Designing a minibinder against a Stage 0 sporulation protein A homolog

Target, a Bacillota Stage 0 sporulation protein A homolog, or possibly one domain of it: MVKVLIADDQELIRESLKIILDSKPDIEVTDAVSDGLEVIRSVREKRPDIILLDIRMPRLDGVSCTKIIKEGYPDIKIIILTTFDDDEYVFNALKYGASGYLLKGISMDSLVEAINTVYQGQAMINPDIASKVSNFSQNWL

Starting binder, a 63-residue minibinder: MSSEKLYELFKKFVEKVEAEGPKNRDDFRLLGAWFMDDFVKDLSPEEKKEFIRMFKEYVRRRQ

Backbone model:
């Protein structure tokens, strides 16, 4: 049973993810929250195995949330959900210990695969974003 | 905007999501949720509520 916390500020996305993940026999949704401070509260109340974490949330963004969670709960895996244009946010979240990232727009099968892959201890990084991260880190400045 | 224009926008949205090739109702639901912001961001709160209602109804009826 993989325990998953959903954190996204868009109600339809939270609702849709909960419906989909609740349909999977090996996944339990522990909570669905709309901001980063609620992520911290929810983790304290019922520790998840994985957080699906929107990068741009009010009060405490996903980068800051990643840092705080990984400092206090290093075993929790964090998968960042991001839009196409969030390169710097994704880089910083990975720097602070996120286990992977997914572009908003992925299929249900890809989402479930990513959850299982990260739960088993593997990283999940889109090739397009990995290329941008590699290029950024190789800049001589 | 008029109800007719809102329904035409909804049909364009459904066409976009169906073009992504969802395999089933749940796949369509998730893809729709991902793409909806681009279609609804300029709508009034009441227009957004109706758009979302149409979406949920479409999802419920889709095999």
């Amino acid at each position: 049973m993989v325990k998953v916390l959903i954190a996204d500020d868009q109600e339809l996305i939270r609702e849709s993810l909960k419906i989909i993940l609740d349909s999977k026999p090996d996944i339990e949704v522990t909570d669905a929250v709309s901001d980063g401070l609620e992520v911290i509260r929810s983790v304290r109340e019922k520790r998840p195995d994985i957080i699906l974490l929107d990068i741009r949330m009010p009060r405490l963004d996903g980068v800051s949330c990643t840092k705080i969670i990984k400092e206090g709960y290093p075993d929790i895996k964090i998968i960042i959900l991001t839009t196409f244009d969030d390169d710097e946010y994704v880089f910083n979240a990975l720097k602070y210990g996120a286990s992977g990232y997914l572009l908003k727009g992925i299929s249900m099968d890809s989402l479930v695969e990513a959850i299982n892959t990260v739960y088993q201890g593997q990283a999940m990084i889109n090739p397009d974003i990995a290329s941008k991260v590699s290029n950024f880190s190789q800049n001589w400045l | 905007m008029s109800s007719e224009k809102l329904y035409e926008l909804f049909k364009k949205f459904v066409e976009k999501v169906e073009a992504e090739g969802p395999k089933n109702r749940d796949d369509f639901r998730l893809l729709g949720a991902w793409f909806m912001d681009d279609f609804v961001k300029d709508l009034s709160p009441e227009e957004k509520k109706e758009f979302i209602r149409m979406f949920k109804e479409y999802v419920r009826r889709r095999q």

The site on the target has a helical stretch carrying hydrophobic Leu12, Ile13, Leu17, Ile19 and Ile20, along with Ser16 and acidic Glu11 and Glu15. Nearby, a loop from Lys104 to Ser107 leads into Met108 and Asp109. The binder meets this surface mainly with helix 2, assisted by helix 3 and a loop. All structures and binding outcomes here are computed, and none is measured in an assay. Each round makes replacements in the parent sequence, the best design up to that point.

1. Leu30 to Met and Phe55 to Trp are assessed together, and the binder is predicted to underperform the parent sequence. In the parent, Leu30 sits against target Leu17, Ile20 and Met108, while Phe55 rests on target Leu12. The variant cannot be placed reliably, so its contacts are unknown. Both replacements are hydrophobic, which suggests that shape matters too.

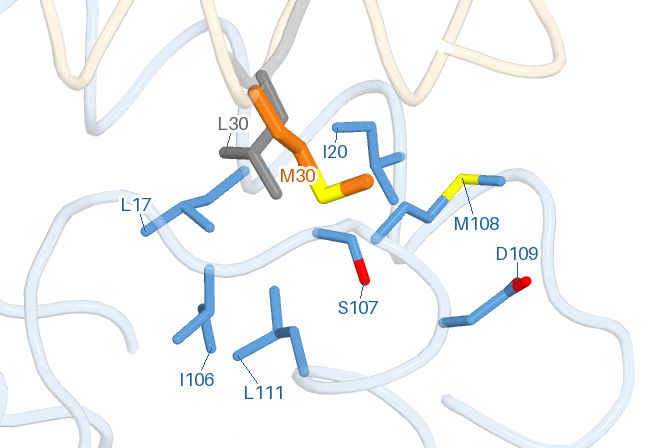
Binder Leu30 to Met, overlaid on the parent's pose near target Leu17, Ile20 and Met108, with the old side chain gray, the new one orange and target residues blue. Dashes in these pictures mark polar contacts in a single prediction; the text goes by what most predictions agree on, which may be fewer bonds.

2. Relative to the parent sequence, Lys23 to Val with Arg29 to Lys is predicted to bind far worse. Lys23, in the binder's loop, forms a salt bridge with target Asp109, and Arg29 lies along target Ser16 and Ile19. No dependable binding mode emerges. Valine cannot make the salt bridge, and lysine may cover the helix less well than arginine, but the two effects cannot be separated.

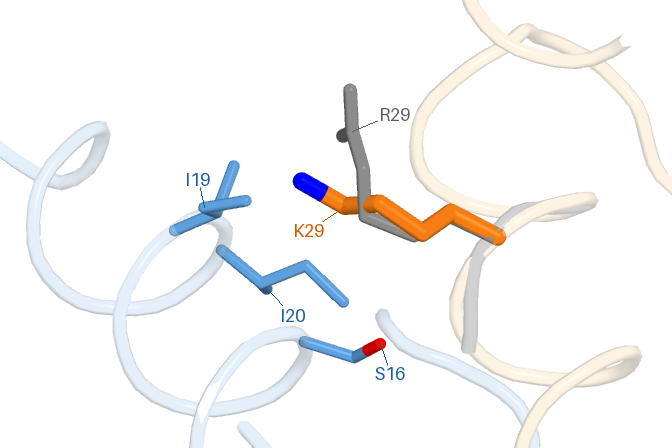
Binder Arg29 to Lys, overlaid on the parent's pose beside target Ser16, Ile19 and Ile20.

3. The predicted outcome of Lys23 to Gln, Leu30 to Lys, Phe55 to Tyr and Lys56 to Arg is a large loss of binding. The variant's position on the target is uncertain. Glutamine lacks the charge that pairs with target Asp109, and Lys30 would bring a charge among hydrophobic side chains. The milder replacements, at target Leu12 and the salt bridge to target Glu15, may also contribute.

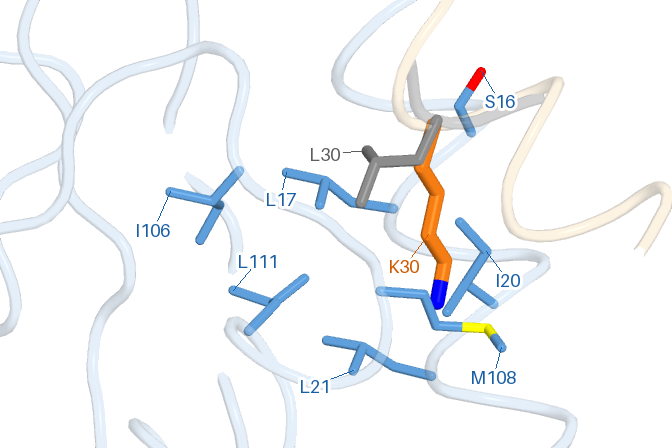
Binder Leu30 to Lys, overlaid on the parent's pose among target Leu17, Ile20 and Met108.

4. With Arg29 to Leu and Leu31 to Gln, the binder is predicted to outperform the parent sequence by a wide margin. Leu29 keeps arginine's contacts with target Ser16 and Ile19, presumably suiting the isoleucine better without a charge. Leu31 only grazes target Gly105 and Ile106, whereas Gln31 hydrogen-bonds to their backbone. Either could explain the gain, and both are carried forward.

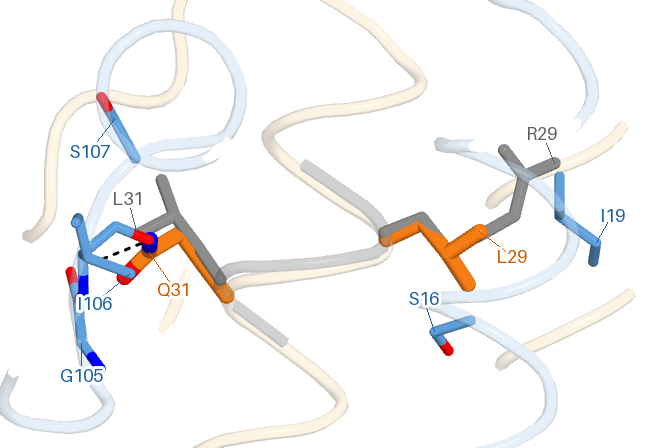
Binder Arg29 to Leu and Leu31 to Gln, with target Ser16, Ile19, Gly105 and Ile106.

5. Compared with the new parent sequence, Leu29 to Glu with Met36 to Gln is expected to bind far worse. Leu29 covers target Ser16 and Ile19, and Met36 touches target Leu12. The variant finds no trustworthy placement. Both replacements offer polar groups to hydrophobic partners, a plausible cause.

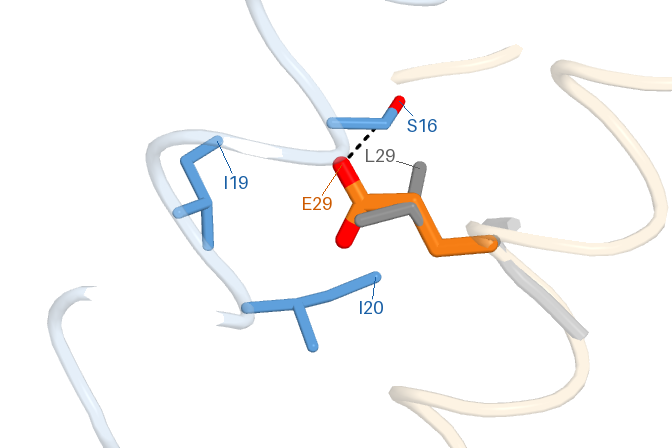
Binder Leu29 to Glu near target Ser16, Ile19 and Ile20.

6. The computed outcome of Asp27 to Glu and Leu30 to Phe is a large loss of binding. Asp27 touches target Ser107 and hydrogen-bonds to the backbone of target Met108; the longer Glu27 reaches Met108 without that bond. Phe30 keeps target Ile20 and Met108 but trades Leu17 for Ser107 and Leu111. Binder Gln31 also loses its bond to target Gly105, so the larger side chains may be displacing the helix.

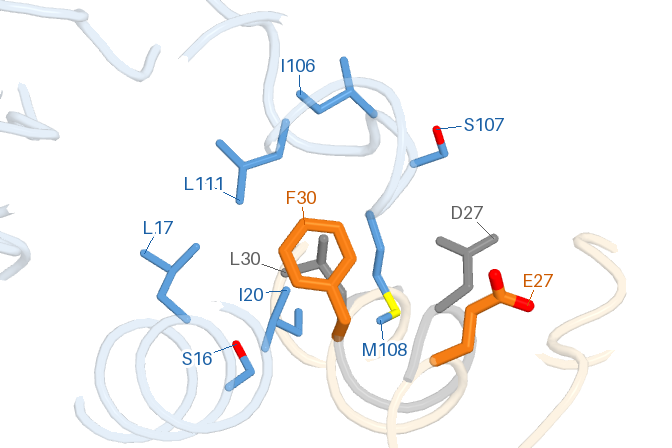
Binder Leu30 to Phe and Asp27 to Glu, with target Leu17, Ile20, Ser107, Met108 and Leu111.

7. Given Leu30 to Val and Trp34 to Glu, the binder is predicted to fall far below the parent sequence. Trp34 contacts target Ile13, Leu81 and Lys104 through Ile106, and hydrogen-bonds to the Ile106 backbone. The variant's geometry is unresolved. Glutamate is unlikely to fill this largely hydrophobic space, and valine has less reach than leucine.

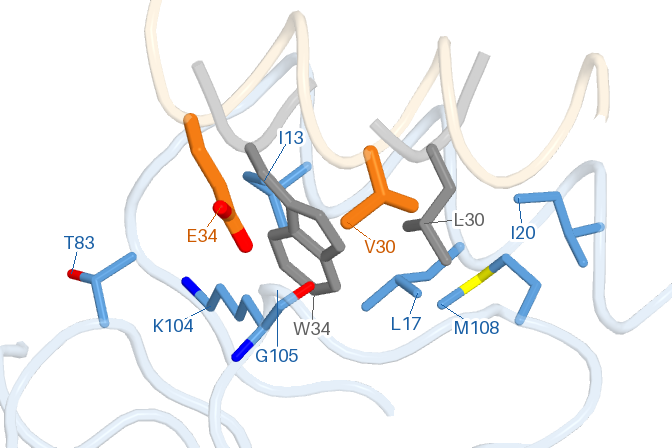
Binder Trp34 to Glu and Leu30 to Val, with target Ile13, Leu17, Ile20, Lys104 and Gly105.

8. Relative to the parent sequence, Asp27 to Glu with Lys56 to Tyr is predicted to bind worse. Glu27 again lacks the backbone bond and only brushes target Ser107 and Met108. Tyr56 exchanges the salt bridge with target Glu15 for a hydrogen bond and adds contact with target Leu12. That addition apparently does not repay what is given up.

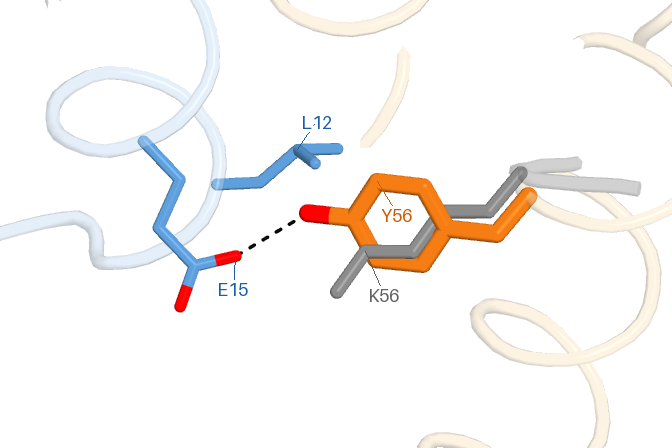
Binder Lys56 to Tyr beside target Leu12 and Glu15.

9. The modelled outcome of Lys23 to Met, Trp34 to Asn, Ile52 to Val and Phe55 to Ile is a large loss of binding. In this parent, Lys23 and Ile52 only skim target Asp109 and Leu12, respectively. The variant has no reliable pose. Losing tryptophan's broad contact is a likely cause, although Phe55's ring also disappears from target Leu12.

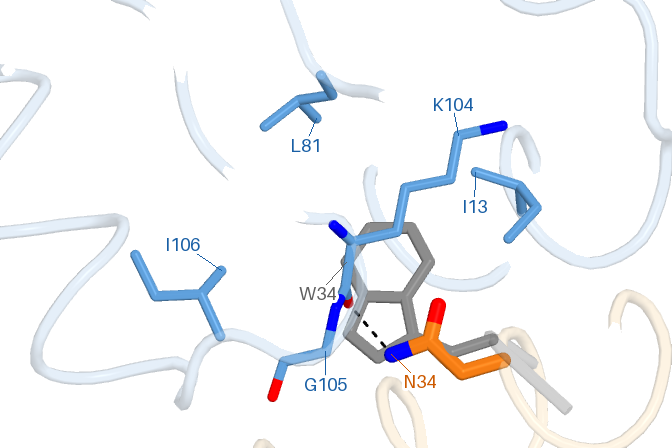
Binder Trp34 to Asn near target Ile13, Leu81 and Lys104 through Ile106.

10. Leu30 to Ile, Ala33 to Val, Met36 to Trp and Asp37 to Ser are assessed, and the binder is predicted to underperform the parent sequence greatly. Ala33 fits against target Leu12 and Ile13, while Asp37 hardly meets target Gln10. No new contacts can be trusted. Branching near the backbone at 30 and 33, or extra bulk at 36, may spoil a close fit.

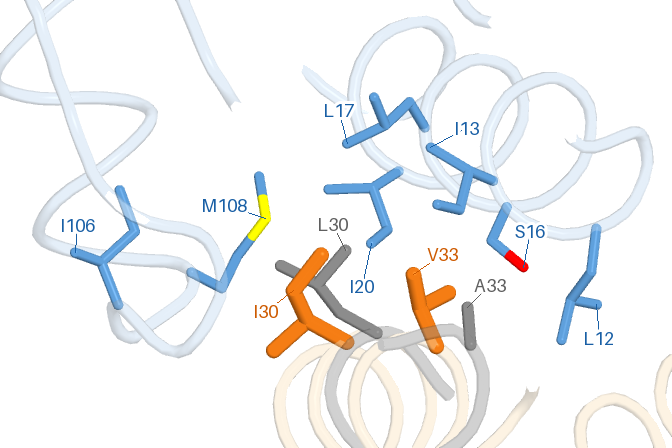
Binder Leu30 to Ile and Ala33 to Val, with target Leu12, Ile13, Leu17 and Ile20.

11. Against the parent sequence, Lys23 to Arg, Asp27 to Glu, Phe55 to Leu and Lys56 to Tyr are together expected to bind far worse. The variant cannot be positioned with confidence. It repeats round 8 with two further replacements and fares worse still. This implicates the smaller Leu55 at target Leu12, Arg23 near target Asp109, or both.

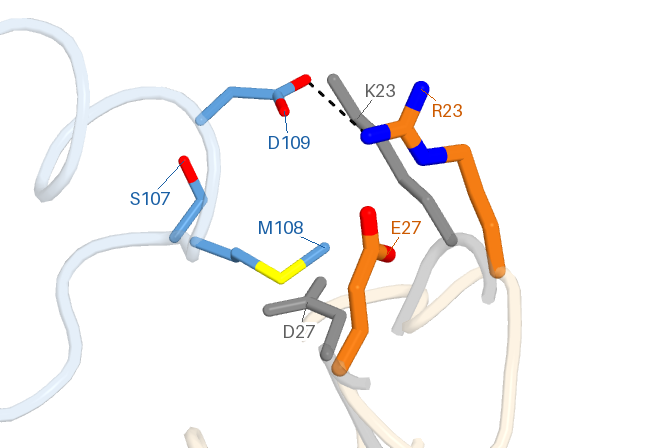
Binder Asp27 to Glu and Lys23 to Arg, with target Ser107, Met108 and Asp109.

12. The predicted outcome of Glu20 to Lys, Met36 to Phe, Asp37 to Pro and Ile52 to Lys is a gain in binding. Lys52, on helix 3, replaces a faint contact with target Leu12 with salt bridges to target Glu11 and Glu15. Phe36 stays on target Leu12, and Pro37 meets target Gln10 more fully than aspartate does. Lys20, on helix 1, just reaches target Gly105, where glutamate has no steady contact. Charge pairing is an attractive explanation, but no replacement is isolated. All four enter the parent sequence.

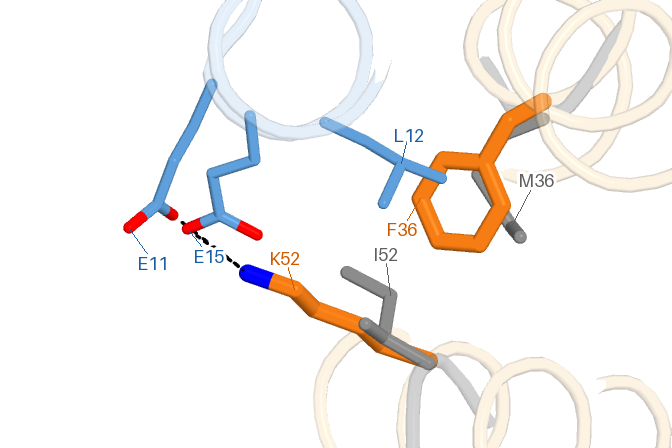
Binder Ile52 to Lys and Met36 to Phe, with target Glu11, Leu12 and Glu15.

13. With Asp26 to Leu and Gln31 to Tyr, the binder is predicted to outperform the parent sequence. Asp26 is only loosely in contact with target Ile20, Ser23 and Met108, whereas Leu26 settles against hydrophobic Ile20 and Met108. Tyr31 gives up glutamine's backbone bonds and lies along target Gly105, Ile106 and Ser107. Binder Leu30 loses target Leu17, but the added packing seems to outweigh these losses. Both replacements are kept.

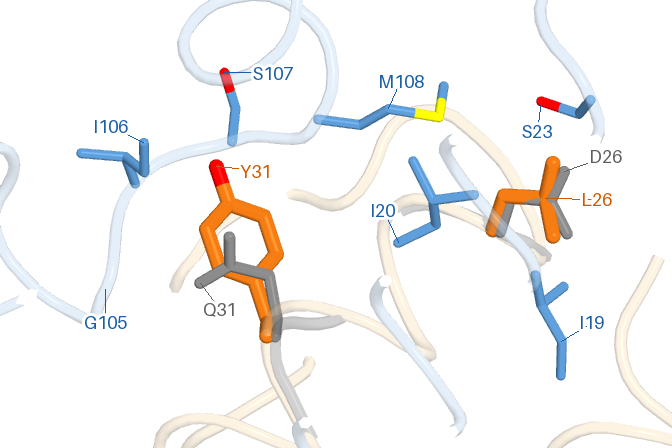
Binder Gln31 to Tyr and Asp26 to Leu, with target Ile20 and Gly105 through Met108.

14. Relative to the updated parent sequence, Lys20 to Arg, Leu29 to Phe, Ala33 to Val and Phe36 to His are together predicted to bind far worse. The complex is too uncertain to read. Larger side chains at 29 and 33 may crowd the target helix, and histidine is a more polar partner for target Leu12. Lys20 has little contact to lose.

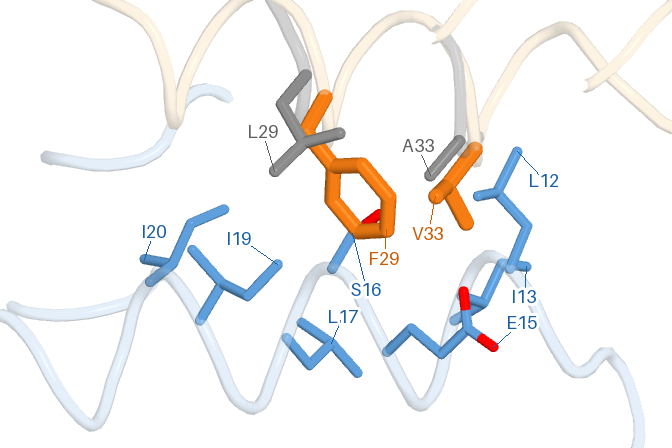
Binder Ala33 to Val and Leu29 to Phe, overlaid on the parent's pose near target Leu12, Ile13, Ser16 and Ile19.

15. The computed outcome of Leu26 to Ala and Ala33 to Glu is a large loss of binding. No credible arrangement is found. Ala26 probably leaves target Ile20 and Met108 less covered, while Glu33 would force a larger, charged group against target Leu12 and Ile13.

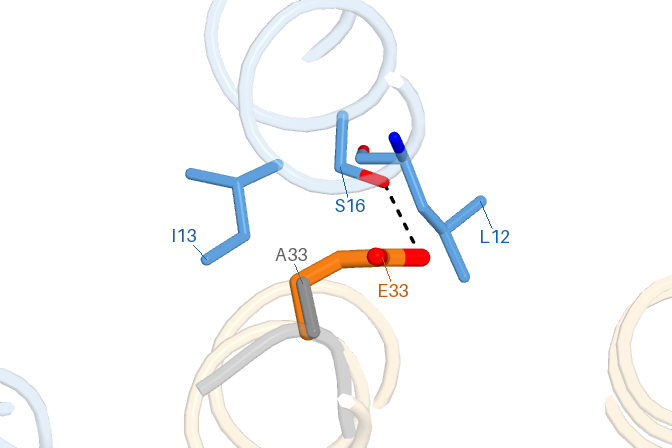
Binder Ala33 to Glu beside target Leu12, Ile13 and Ser16.

16. Carrying Leu26 to Ala, Leu29 to Gln, Trp34 to Gln and Lys56 to Arg, the binder is predicted to trail the parent sequence by far. Its placement is again unreliable. Arginine could still pair with target Glu15, so the likelier cause is the hydrophobic surface withdrawn from target Ile13, Ile19, Ile20 and their neighbors.

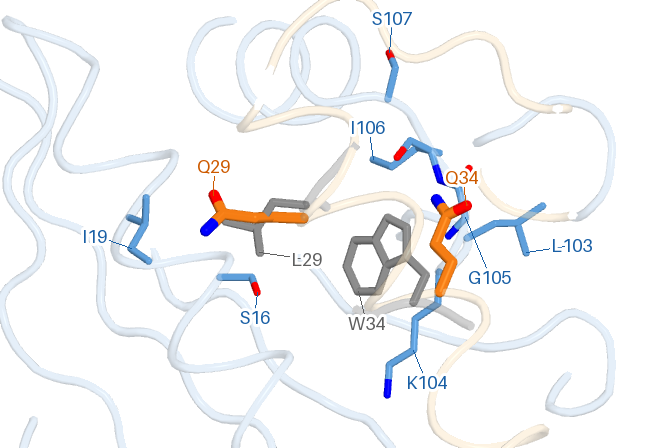
Binder Trp34 to Gln and Leu29 to Gln, overlaid on the parent's pose near target Ser16, Ile19 and Lys104 through Ile106.

The best design comes from round 13 and includes the replacements of rounds 4 and 12. It is predicted to bind far better than the starting binder, with a confidently modelled interface.

Final binder: MSSEKLYELFKKFVEKVEAKGPKNRLDFLLYGAWFFPDFVKDLSPEEKKEFKRMFKEYVRRRQ

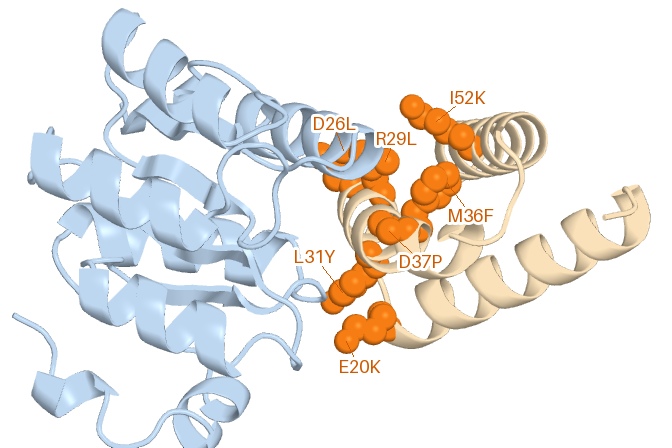
The final complex, with the target pale blue, the binder pale orange and side chains that differ from the start as orange spheres.

For this target, the predictions favor a closely fitted hydrophobic face on binder helix 2. Leucines at 26 and 30 cover target Ile20 and Met108, Leu29 covers target Ser16 and Ile19, and small Ala33 fits against target Leu12 and Ile13. Trp34 spans the space between target Ile13 and the loop, bonding to the Ile106 backbone. Tyr31 lies along that loop, and Phe36 and Phe55 meet target Leu12.

Around this face, the predictions favor the short Asp27 for the target Met108 backbone, Lys23 for target Asp109, and lysines at 52 and 56 for the acidic patch of target Glu11 and Glu15. They disfavor polar or charged replacements within the hydrophobic face, larger residues at 33, a longer acid at 27, and the substitutes tried for Leu30, Trp34 and Phe55. Because replacements always come in groups, each preference for a single position remains an inference.